Side-chain changes in a minibinder for a hemerythrin-like protein

The target is a hemerythrin-like, metal-binding protein from Anaeromyxobacter, and the sequence used here may be a single domain of it. Its binding site is a largely helical surface, where exposed hydrophobic side chains lie among charged and polar ones. The binder is a 94-residue miniprotein.

Target sequence: MRFVDPTQIPELPLPFMNDDHAEEVRLLEALGEALEAHRARTGGLDVVLERLSLLAVHTREHFLREEQVMRESGFPAYPQHKGEHDRVLAEMDGEARAFREGGDPVRLHAYLFETVPAWFVQHIRTMDAMTARFVVSRPGAPGAAAV

Starting binder: SEEQKRRMAALFAGMLKLMFRNALKKEVSEEKLKAVDRIIDDVLDEYVEPKINTDALDDAFEEVMKVATRKVAKEVGLSEDDLRDLMRGKRRGQ

Here is the predicted structure of the unmutated complex.
Amino acid sequence: MRFVDPTQIPELPLPFMNDDHAEEVRLLEALGEALEAHRARTGGLDVVLERLSLLAVHTREHFLREEQVMRESGFPAYPQHKGEHDRVLAEMDGEARAFREGGDPVRLHAYLFETVPAWFVQHIRTMDAMTARFVVSRPGAPGAAAV
Amino acid sequence: SEEQKRRMAALFAGMLKLMFRNALKKEVSEEKLKAVDRIIDDVLDEYVEPKINTDALDDAFEEVMKVATRKVAKEVGLSEDDLRDLMRGKRRGQ
């Protein structure tokens, strides 16, 4: 099985969320592949570090896009949703730093294979879904999905 | 882990309560808002708690959204459509 089962990721009524979620999955899989190659000594540490940075940058930018639409729409639970984003960013930064400093590929693999996928699917199906439904239901909301 | 799943369930419940309170705070009494909070807790207990360690957990959260809306609408004397309109920020009759 891949790190994320794509059948577990629902299509939400905000297209940018779906695009960002699909990109997150691609980046996670690419990073996982680089990490496995590095552990098998068929790929370089530099590729792992590059893909880790790409995942972190995309994750932060995706969260900022969601947070912007939450603020613009007046989403009532914005502090709660953003709080979870802040927690995950801090967690991911800590795991990335631990890897850069200690180089423990087993710990990083467990984070990518177990922790991130479980959180990602659950977060999409709960908080992102609630956000997307609220945002598209607002009269004249920018970025509302067609149909 | 089970601990993370329970934390997410608690966050989800809190977010739902805020969504409904925001929509209803100028429509119903505080006593009704407390009843809405209890409805949300009861729905989570019925639909999420039994599935906390199962593959059906994420589906359970989706079902909670449907059931909670229906029960809250009944509690406060609104149609589901009127409740959805209030949650969007559109006051009834406008």

At the start, the binder's first helix lies across target F75, P76, A77, M127 and M130 and their neighbours. Its third helix meets target Q122, R125, T126 and M130, and a loop near its C-terminus reaches target S137. All structures here are computed, and the effect of each change is inferred from those models, not measured. Each mutant is made from the running best and compared with it.

1. The L18->I mutant is a keeper, predicted to bind the target better. In the binder's first helix, L18 rests against target Q80 alone, whereas I18 also reaches P76 and A77. Isoleucine is the same size as leucine but branches closer to the backbone, which probably fits this patch of small side chains more closely. I18 is carried forward.

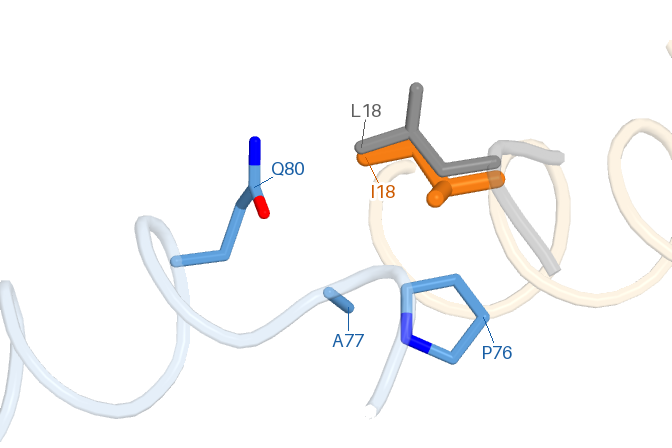
L18->I beside target P76, A77 and Q80, with the old side chain gray, the new one orange and target residues blue. These views use one predicted model apiece and draw its polar contacts as dashes; some don't hold up in repeat predictions, and the text doesn't count them.

2. R88->S against the running best is equivalent in predicted binding. Binder R88, in the C-terminal loop, lies against target S137 and makes a backbone hydrogen bond to it. Serine keeps the contact without the hydrogen bond, which suggests that neither that bond nor the long side chain contributes much. R88 stays.

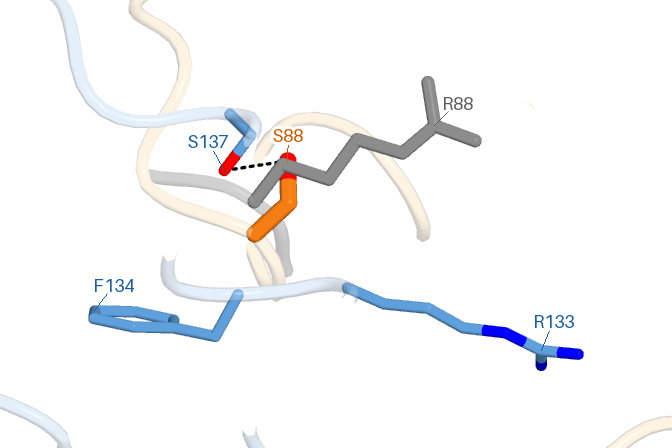
R88->S with target R133, F134 and S137.

3. With R7->L, predicted binding suffers greatly. In the first helix, binder R7 forms a salt bridge with target E84 and lies against target R87, despite their like charges. Leucine cannot pair with a carboxylate, and the mutant has no reliable modelled position on the target. The salt bridge probably matters far more than the nearby repulsion, and R7 is retained.

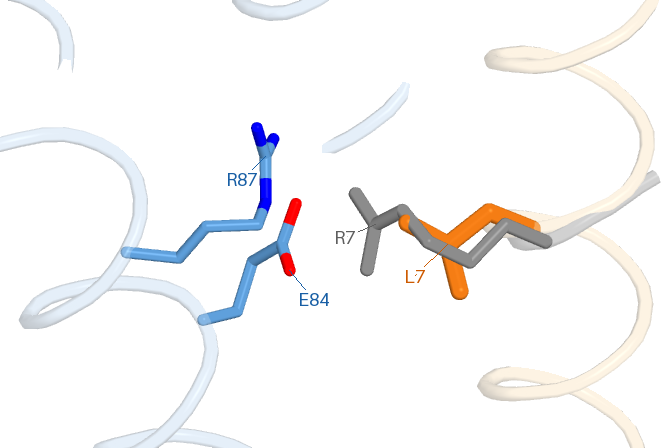
R7->L, overlaid on the earlier design's pose, with target E84 and R87.

4. M87->V leaves the binder's modelled hold on the target about as it was. Binder residue 87, in the fourth helix, only grazes target F134 as either methionine or valine. The neighbouring loop trades contacts: binder K90 replaces R88 against target S137, while binder R88 and R91 come near the like charges of target R133 and R138, respectively. With no net benefit, the change is not adopted.

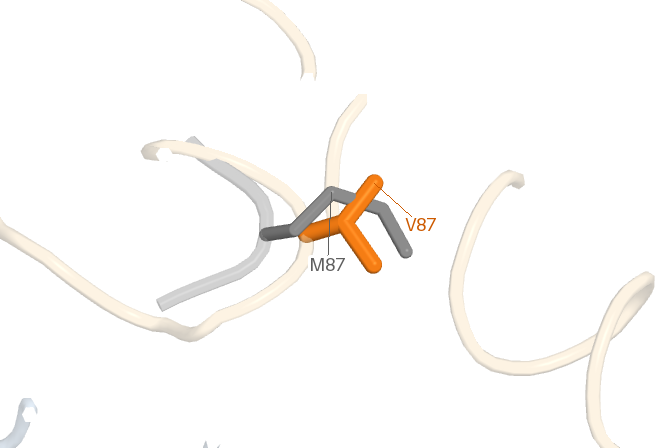
R7's distant neighbour M87->V in close-up.

5. R7->Y in the binder is expected to lower affinity for the target sharply. Tyrosine is large and can donate a hydrogen bond, but it has no positive charge to offer target E84. As with leucine, the model cannot place the binder with confidence, so bulk and a polar tip seem no substitute for arginine. The change is discarded.

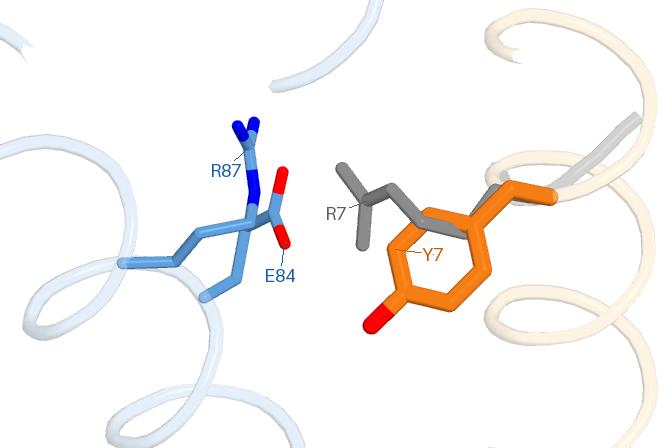
R7->Y, overlaid on the earlier design's pose, with target E84 and R87.

6. The M19->F mutant is one to drop, predicted to bind much worse. Binder M19, in the first helix, nestles among target F75, P76, M130 and F134. Phenylalanine keeps these partners and adds A77, while binder D58 loses touch with target Q122. The contacts alone do not explain so large a loss. Possibly a rigid ring cannot adapt to this hydrophobic cluster as flexible methionine does.

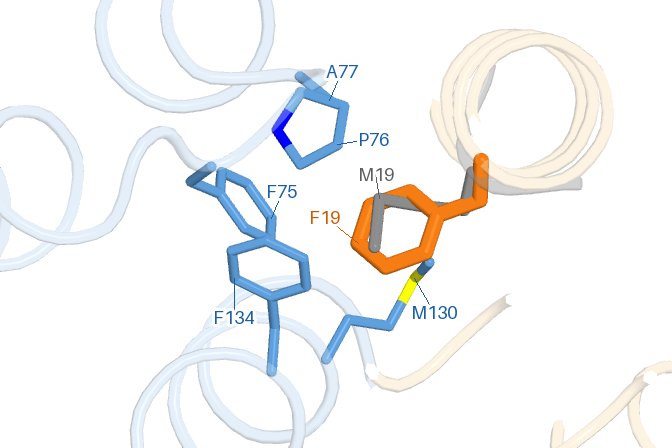
M19->F with target F75, P76, A77, M130 and F134.

7. R7->K, compared with the running best, is weaker in predicted binding, though the loss is smaller than with leucine or tyrosine. Lysine preserves the positive charge but makes no lasting contact with target E84, R87 or any other target residue. Charge therefore seems to be only part of the requirement, and arginine's longer reach and flat guanidinium group probably supply the rest. R7 stays.

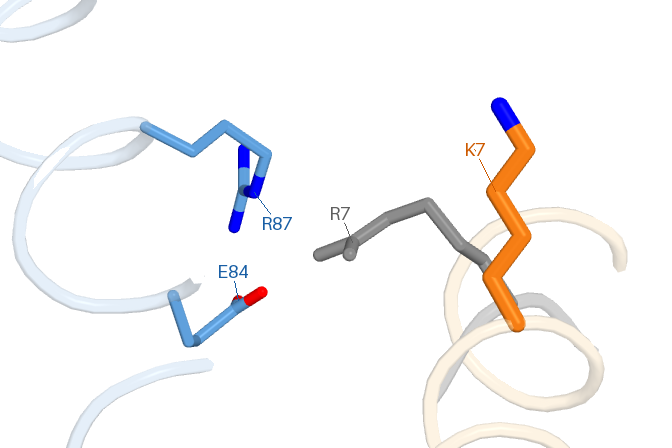
R7->K with target E84 and R87.

8. With E62->P, predicted binding is essentially unaffected. Binder E62, in the third helix, forms a salt bridge with target R125, whereas proline has no consistent partner. The contact between binder D58 and target Q122 also disappears. The tolerance is surprising, since proline tends to disrupt helices, but binder D59 also pairs with R125 and may make this bridge dispensable. E62 is retained.

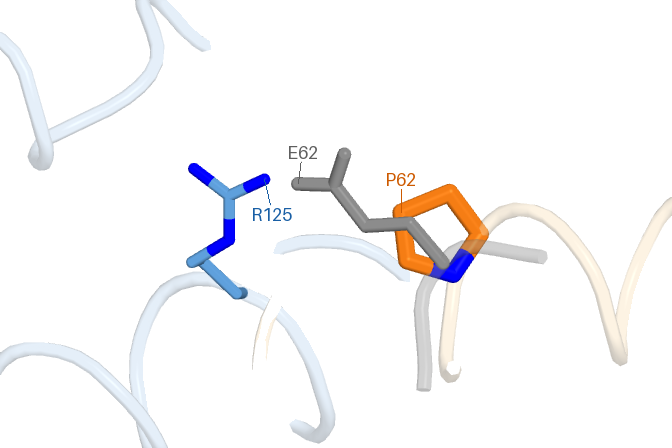
E62->P with target R125.

9. M65->E tightens the binder's predicted hold on the target. In the third helix, binder M65 lies against target M130. Glutamate gives up that contact and forms a salt bridge with target R133. The first helix already covers M130, so the exchange plausibly costs little packing while supplying a partner for the arginine. E65 joins the running best.

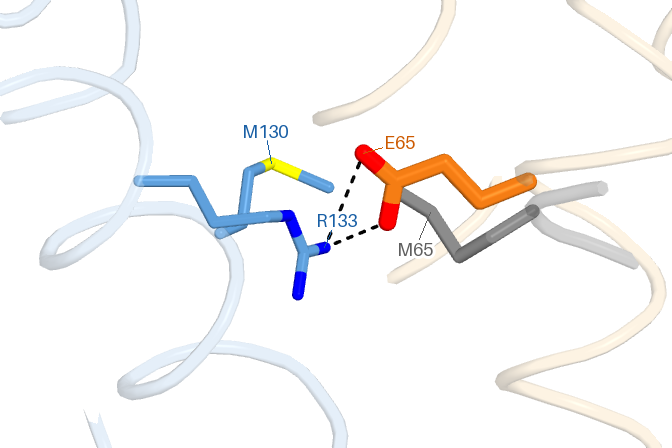
M65->E with target M130 and R133.

10. E65->R in the binder is expected to lower affinity for the target. The new arginine lies against target R133, replacing a salt bridge with a meeting of like charges. Binder E62 also switches its own bridge from target R125 to R133, which does not make up the loss. Glutamate's advantage over both methionine and arginine suggests that this position benefits from negative charge, and E65 stays.

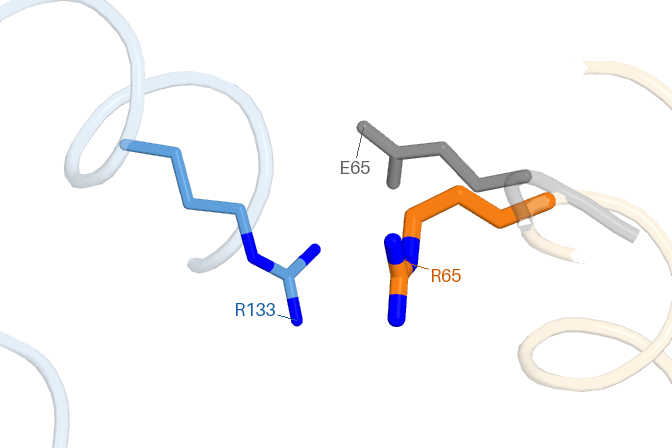
E65->R with target R133.

11. The M8->D mutant is set aside, with poorer predicted binding. Binder M8, in the first helix, sits against target Q122 and M127. Aspartate stays against Q122 and gains a hydrogen bond to it, but loses M127 and brings a negative charge close to target E84. The new bond apparently cannot pay for the repulsion and the lost hydrophobic contact.

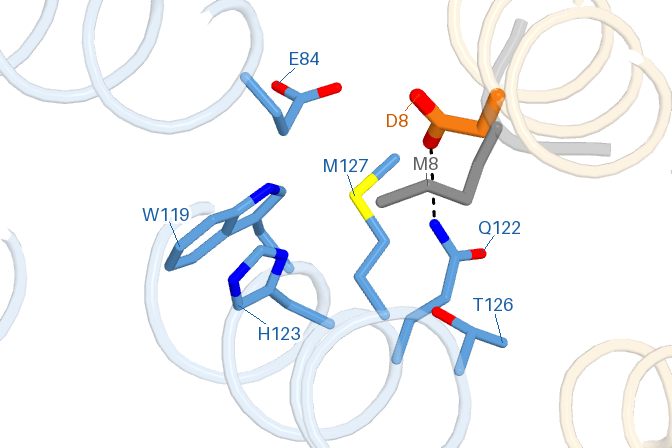
M8->D with target E84, W119, Q122, H123, T126 and M127.

12. G89->A against the running best is stronger in predicted binding. Binder G89, in the C-terminal loop, only brushes target R138 and P139. Alanine settles against target F134 and forms a hydrogen bond with it, backbone to backbone, while binder R88 gives up its hydrogen bond and packing with target S137. The added methyl group offers hydrophobic surface and restricts the backbone, which may favor this new loop position. A89 is carried forward.

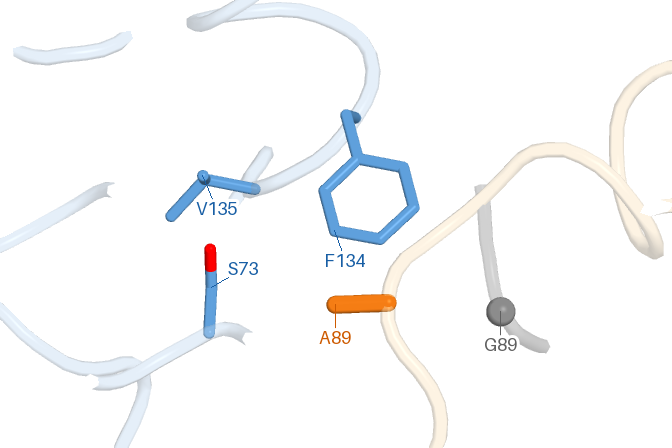
G89->A, with the old binder overlaid on the new pose, beside target S73, F134 and V135.

13. With F12->L, predicted binding suffers badly. Binder F12, in the first helix, covers target T126 and M130, but the smaller leucine maintains no contact with the target. Elsewhere, binder M8 parts from target M127, and binder D58 from target Q122. The aromatic ring probably fills a space that helps seat the surrounding interface, so hydrophobicity alone is not enough. F12 stays.

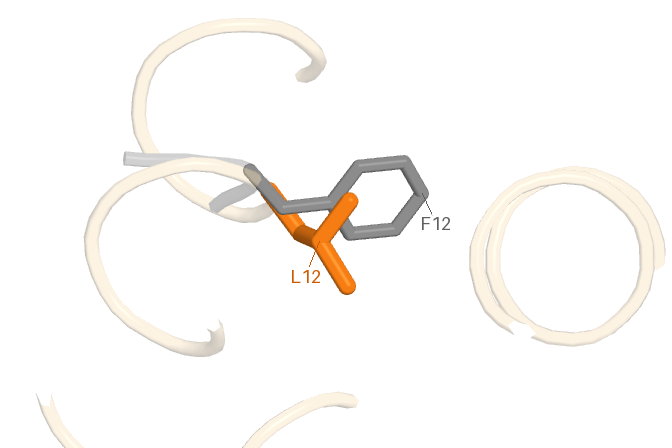
F12->L in close-up, with the old binder overlaid on the new pose.

14. M87->L loosens the binder's modelled hold on the target. Like methionine and valine, leucine scarcely reaches target F134, so its own contacts do not explain the result. The loop rearranges, however: binder A89 loses its backbone bond to F134 and lies against target R138, and binder R88 returns to target S137. The cost may come from undoing the arrangement gained with A89, which was not yet present when valine was tolerated. M87 is retained.

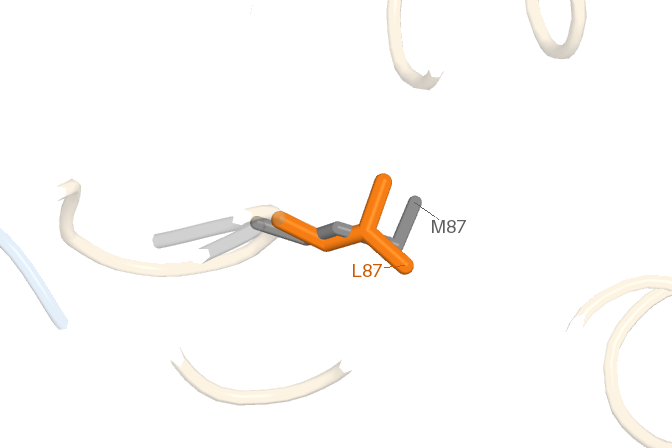
M87->L in close-up.

15. R7->N in the binder is expected to lower affinity for the target severely. Asparagine is polar but short and neutral, unable to reproduce the salt bridge with target E84, and the mutant has no dependable modelled pose. The pattern at this position is consistent: every uncharged replacement tried fares much worse, and lysine falls short by less. R7 stays.

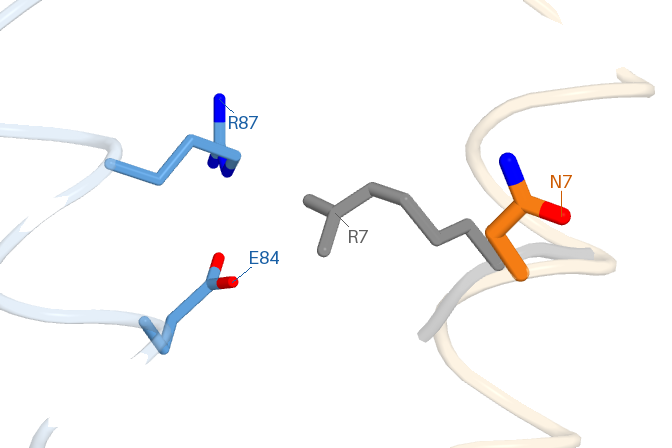
R7->N, overlaid on the earlier design's pose, with target E84 and R87.

The best design overall is L18->I/M65->E/G89->A. It is predicted to bind far better than the starting binder, and its interface is modelled with confidence.

Final binder: SEEQKRRMAALFAGMLKIMFRNALKKEVSEEKLKAVDRIIDDVLDEYVEPKINTDALDDAFEEVEKVATRKVAKEVGLSEDDLRDLMRAKRRGQ

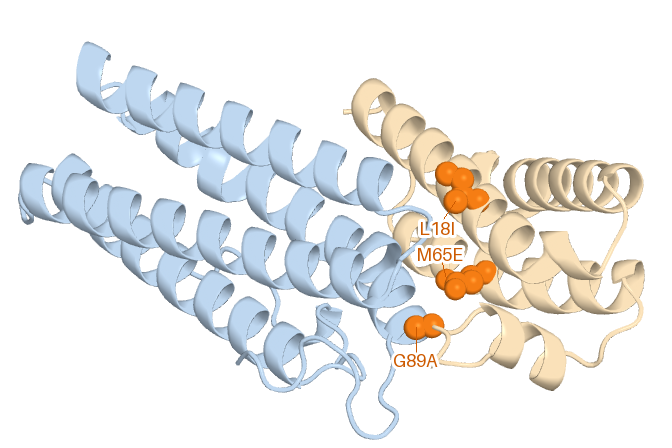
The final complex, with the target pale blue, the binder pale orange and the side chains that differ from the start shown as orange spheres.

For this target, the predictions favor a hydrophobic first helix with closely fitted side chains. On the binder, that means methionine at 8 against target M127, phenylalanine at 12 over T126 and M130, isoleucine at 18 against P76, A77 and Q80, and methionine at 19 among F75, P76, M130 and F134. Binder L11, M15, L16 and F61 add further packing, although they are untested.

Around this core, the predictions favor arginine at binder position 7 for target E84, glutamate at 65 for target R133, and alanine at 89 against target F134. Binder positions 62 and 88 appear more forgiving in the backgrounds tested. The changes to avoid, by the same predictions, are replacing R7, even with lysine, placing an acid at 8 or a positive charge at 65, shrinking F12, putting a ring at 19, and using leucine at 87 alongside A89.